# Side-chain swaps in a nanobody against an AraC/XylS-type helix-turn-helix protein

The starting design was a nanobody modelled against an HTH araC/xylS-type domain-containing protein from Bacteroidota. All structures and outcomes here were computed, so read every effect on binding as a prediction.

Target sequence: MAKQRFYHLDVPIEKTKLYDIPALEKAKQIIEKDPSEHFFISTLAEKVGLNEFKLKVGFRELFRTSPYQYLVQLRLQQAKSLLEDTDLTINEIADSVGFKSYNGFSTTFKKVYKISPTHYRKMA

Starting nanobody: QVQLQESGGGLVQPGGSLRLSCAASGTIVNLNILGWYRQAPGKERELVASIIFSGRALYAESVEGRFTISRDNVKNTLYLQMNSLKPEDTAMYYCRDFLRGSWGQGTQVTVSS

Numbering is sequential along each chain, with no antibody scheme. Residues belong to the nanobody unless marked as the target's.

The nanobody lay across target helices and adjoining loops. In CDR2, R56 formed a salt bridge with target E61, F53 made a backbone hydrogen bond to the same residue, and L58 rested on target T16 and L18. Framework L47 covered target L18 and I21. In CDR3, R96 paired with target E25, and the L99 backbone bonded to target K28.

Each candidate was compared with the reference, the best design up to that point.

## Candidate 1: I52→L and F98→Y

I52 lay against target E61, and F98 against target I21 and E25. Together, the swaps were computed to be favorable, and this became the reference. Both new residues kept those contacts, and Y98 also reached target L62. That wider coverage may have helped, though neither swap was tested alone.

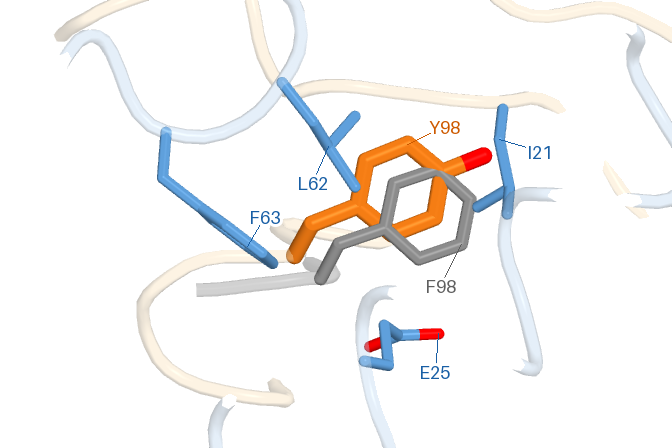
F98→Y beside target I21, E25, L62 and F63, with the old side chain gray, the new one orange and target residues blue. Throughout, dashed lines are the polar contacts of just the one model drawn; some don't hold up in repeat predictions, and the text doesn't count them.

## Candidate 2: L31→N and G101→N

Neither L31 in CDR1 nor G101 in CDR3 had a steady partner. Predicted affinity increased, and both swaps were carried forward. N31 stayed unengaged, but N101 hydrogen-bonded to target K28 and E32. Elsewhere, L34 met target L62 and the Y98 backbone bonded to target K28. An amide both accepts and donates hydrogen bonds, which plausibly suited the neighboring lysine and glutamate.

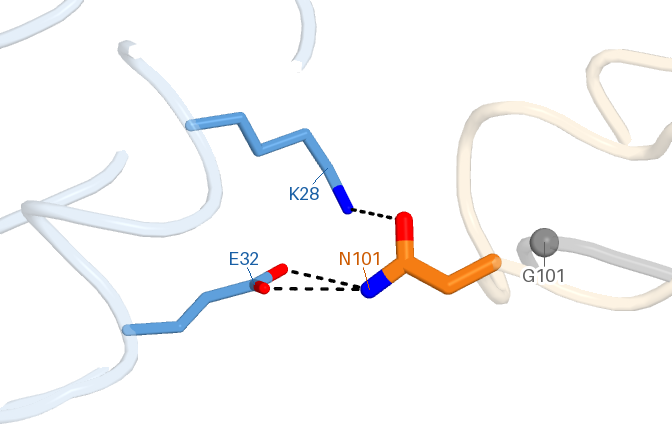
G101→N with target K28 and E32.

## Candidate 3: L34→I and L52→T

L34 in CDR1 touched target L62, while L52 touched target T16 and E61. The modelled interface deteriorated sharply, and the reference stood. No reliable pose emerged, so contacts could not explain the loss. Both replacements branch near the backbone, which might have disturbed packing.

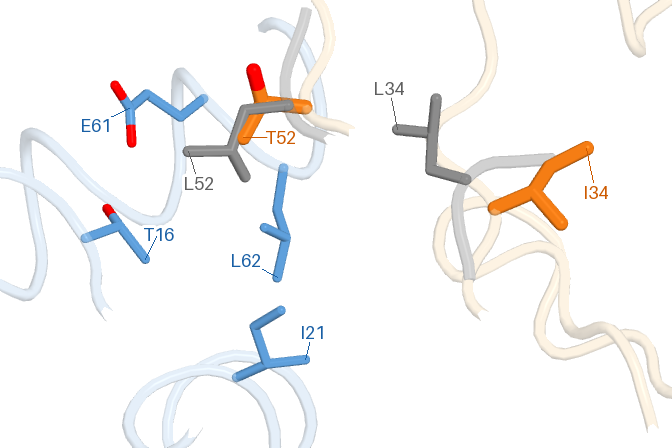
L52→T and L34→I among target T16, I21, E61 and L62.

## Candidate 4: I33→A

I33 in CDR1 had no lasting target contact. Trimming it was predicted to boost binding, and A33 joined the reference. The alanine nestled against target L62, N32 and the N30 backbone bonded to target R64, and L58 gained contact with target T16. Meanwhile, N32, L34 and F53 lost their contacts with target L62. The smaller side chain probably let the loop settle differently.

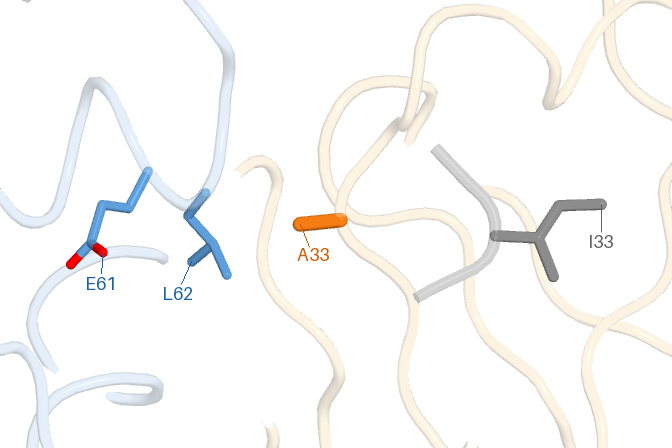
I33→A near target E61 and L62, with the old binder overlaid on the new pose.

## Candidate 5: N30→R and F53→A

The N30 backbone bonded to target R64, and F53 leaned on target E61 and R64. Predicted affinity was essentially unchanged, so neither swap was kept. R30 only grazed target R64, while A53 lost the packing but retained the backbone bond to target E61. The aromatic ring therefore seemed dispensable.

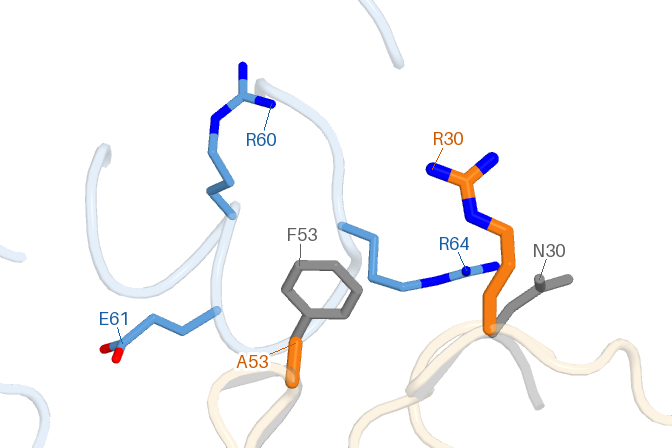
F53→A and N30→R with target R60, E61 and R64.

## Candidate 6: I28→T and N30→R

In CDR1, I28 had no stable partner, and N30 made its backbone bond to target R64. The pair was computed to be neutral and was set aside. Neither new residue engaged steadily, and bonds from N32 to target R64 and from N101 to target E32 disappeared. The N31 backbone picked up target R64, perhaps compensating.

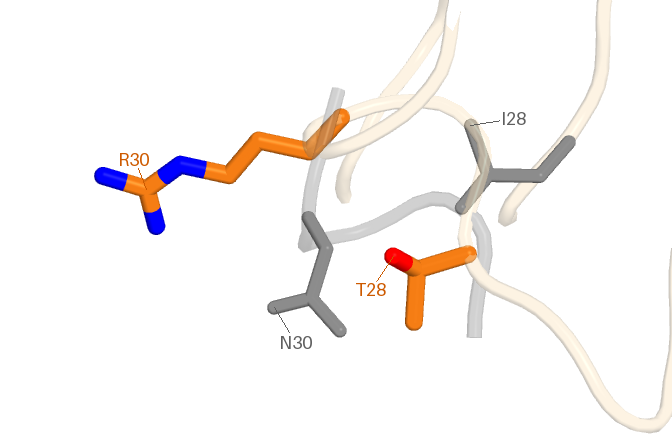
N30→R and I28→T, with the old binder overlaid on the new pose and no target residue near enough to draw.

## Candidate 7: N32→S and F53→A

N32 hydrogen-bonded to target R64, and F53 contacted target E61 and R64. The modelled interface held about level, leaving the reference in place. S32 lost the bond, whereas A53 kept its backbone bond and still touched target R64. Apparently neither original side chain was essential.

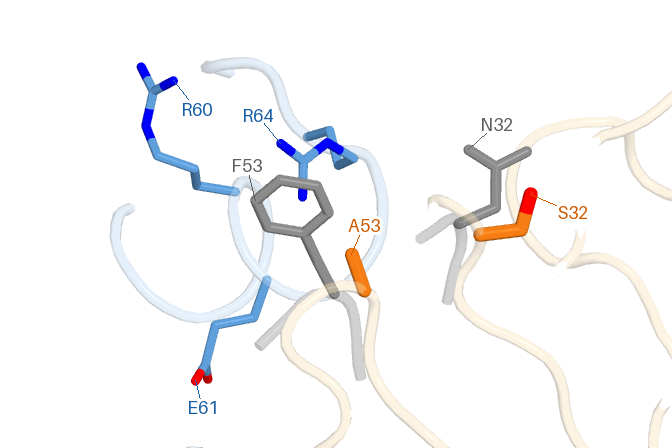
F53→A and N32→S beside target R60, E61 and R64.

## Candidate 8: A33→G and Y98→F

A33 sat against target L62, and Y98 spanned target I21, E25, L62 and F63. These swaps were predicted to diminish binding and were dropped. G33 formed a backbone bond with target L62, but F98 no longer reached target F63. N30 and N32 released target R64, and L58 left target K17. Reduced ring contact or a looser CDR1 could have been responsible.

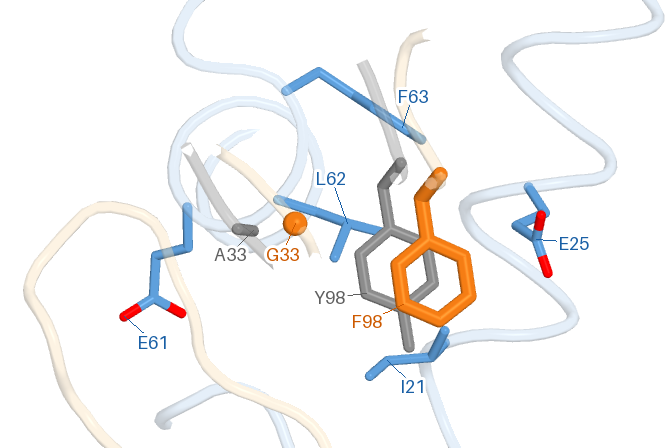
Y98→F and A33→G with target I21, E25, E61, L62 and F63.

## Candidate 9: N30→R and Y59→N

N30 held target R64 through its backbone, while Y59 in CDR2 merely brushed target L18. Predicted affinity hardly moved, and the reference stayed. Both replacements preserved those contacts, and V29 gained one with target R64. A backbone bond needs no particular side chain, which may explain the tolerance.

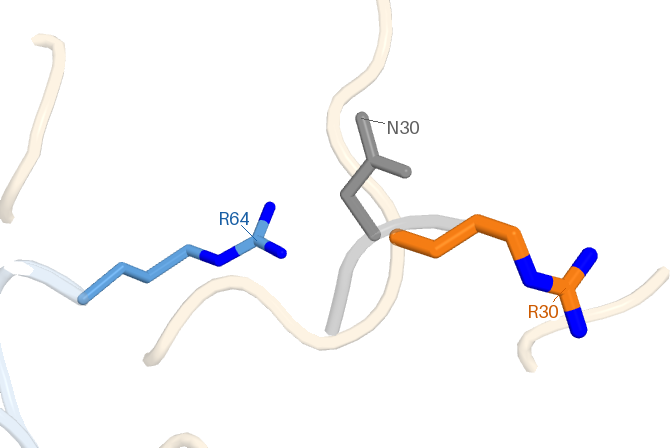
N30→R next to target R64.

## Candidate 10: R96→S and L99→Y

R96 formed the salt bridge with target E25, while L99 touched target F63 and bonded to target K28. The combination was computed to be unfavorable and was discarded. Y99 kept the leucine's contacts and added a hydrogen bond to target Q73, and V29 met target R64. However, S96 had no steady partner, and N30 and N101 lost their bonds. The polar losses likely outweighed the gains.

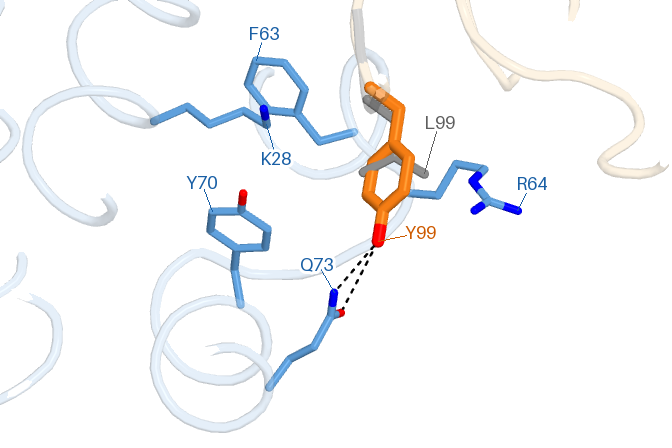
L99→Y among target K28, F63, R64, Y70 and Q73.

## Candidate 11: S50→R and L58→R

In CDR2, S50 skimmed target L18 and I21, and L58 lay along target T16, K17 and L18. Predicted affinity decreased steeply, and neither swap survived. The nanobody could not be placed with confidence. Two long, charged side chains probably fitted poorly against this partly hydrophobic patch.

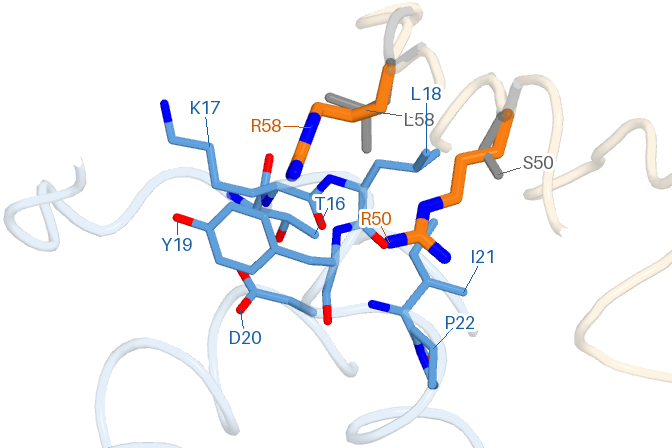
L58→R and S50→R overlaid on the earlier design's pose, beside target T16 through P22.

## Candidate 12: Y59→N

Y59, in marginal contact with target L18, was now swapped alone. The change was computed to be neutral and was not adopted. N59 touched that leucine just as lightly, suggesting that this position contributed little.

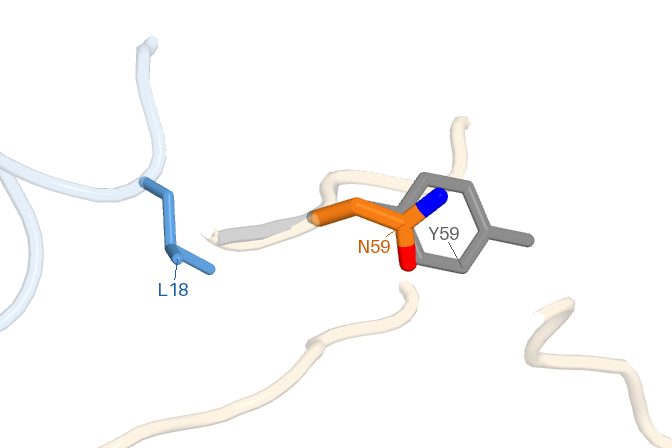
Y59→N near target L18.

## Candidate 13: A33→V and Y98→F

A33 contacted target L62, and Y98 covered target I21, E25, L62 and F63. The modelled interface deteriorated greatly, so the reference was retained. V33 still touched target L62, but F98 kept only target I21 and E25. Bonds from N32 to target R64 and from N101 to target E32 vanished. Only position 33 differed from candidate 8, so the larger loss pointed to valine, perhaps through crowding.

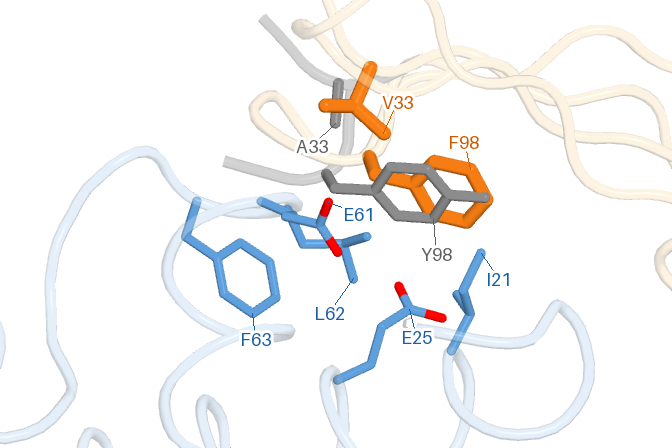
Y98→F and A33→V with target I21, E25, E61, L62 and F63.

## Candidate 14: A33→G and Y59→D

A33 rested on target L62, and Y59 scarcely reached target L18. Binding was predicted to stay about the same, and the swaps were left behind. G33 made a backbone bond with target L62, D59 remained peripheral, and L58 lost target T16. Glycine's tolerance here suggested, without proving it, that Y98→F drove the loss in candidate 8.

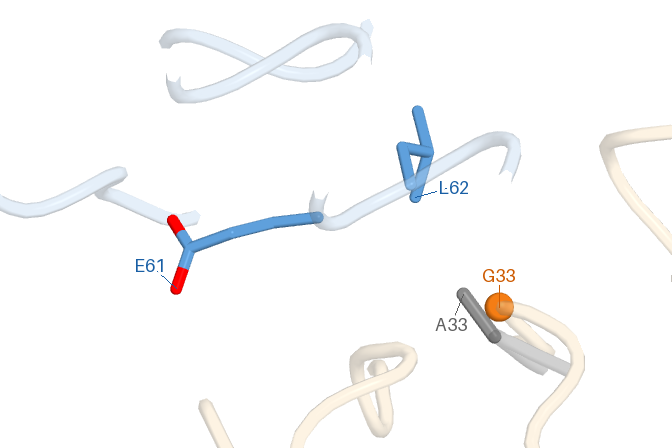
A33→G beside target E61 and L62.

## Candidate 15: A33→M and L58→F

A33 abutted target L62, while L58 lined target T16, K17 and L18. Enlarging both was predicted to diminish binding severely, and the reference held. There was no trustworthy pose to interpret. Excess bulk at either site was a plausible cause.

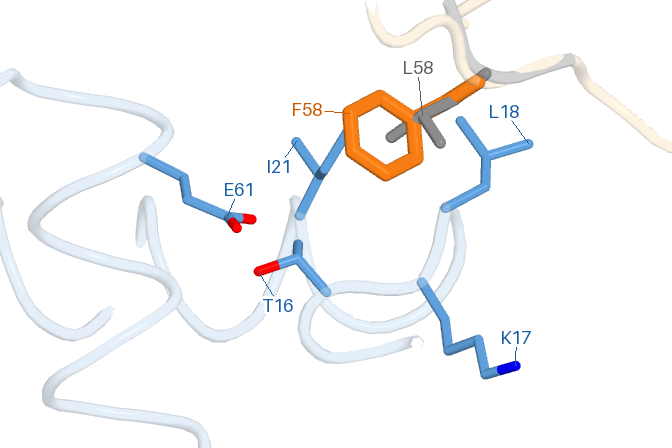
L58→F among target T16, K17, L18, I21 and E61.

## Candidate 16: N101→T

N101 hydrogen-bonded to target K28 and E32. With threonine, predicted affinity decreased, so asparagine stayed. T101 made no steady contact, and the L99 backbone also lost target K28. Like the original glycine, threonine lacks a side-chain amide and presumably could not bridge the two charges.

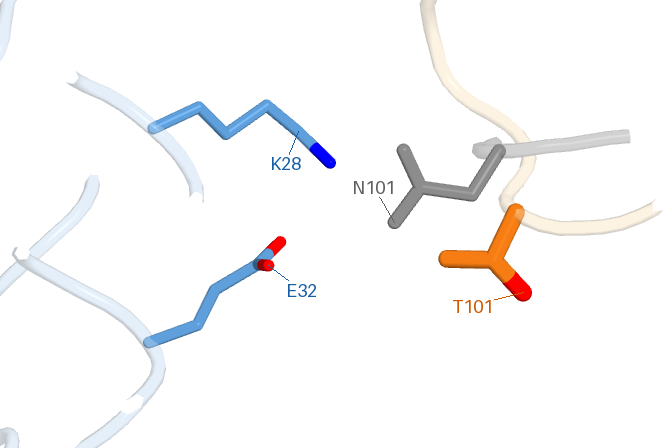
N101→T with target K28 and E32.

## The design with L31→N, I33→A, I52→L, F98→Y and G101→N

Candidate 4 was the best overall. It was computed to be far more favorable than the start, with moderate confidence in its modelled interface.

Final nanobody: QVQLQESGGGLVQPGGSLRLSCAASGTIVNNNALGWYRQAPGKERELVASILFSGRALYAESVEGRFTISRDNVKNTLYLQMNSLKPEDTAMYYCRDYLRNSWGQGTQVTVSS

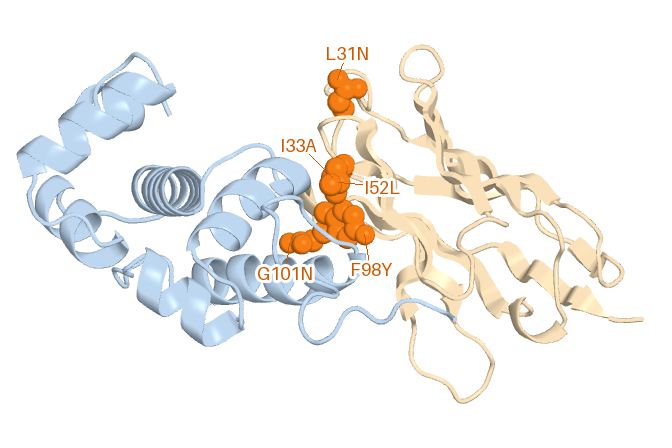
The whole final complex, with the target pale blue, the nanobody pale orange and side chains differing from the start as orange spheres.

## What this target wants from a binder

The predictions favored a small residue at 33, alanine or glycine, against target L62. They also favored asparagine at 101, bridging target K28 and E32, and probably tyrosine at 98, spanning target I21, E25, L62 and F63.

Leucines at 47, 52, 58 and 99 supplied packing, while R56 and R96 paired with target E61 and E25, though none was tested alone. Positions 30 and 53 hydrogen-bonded through their backbones and tolerated the replacements tried, as did 28, 32 and 59.

The predictions argued against bulk at 33 and threonine at 101. They also disfavored arginines at 50 and 58, L34→I with L52→T, A33→M with L58→F, and R96→S with L99→Y, although the cost within each pair remained unassigned.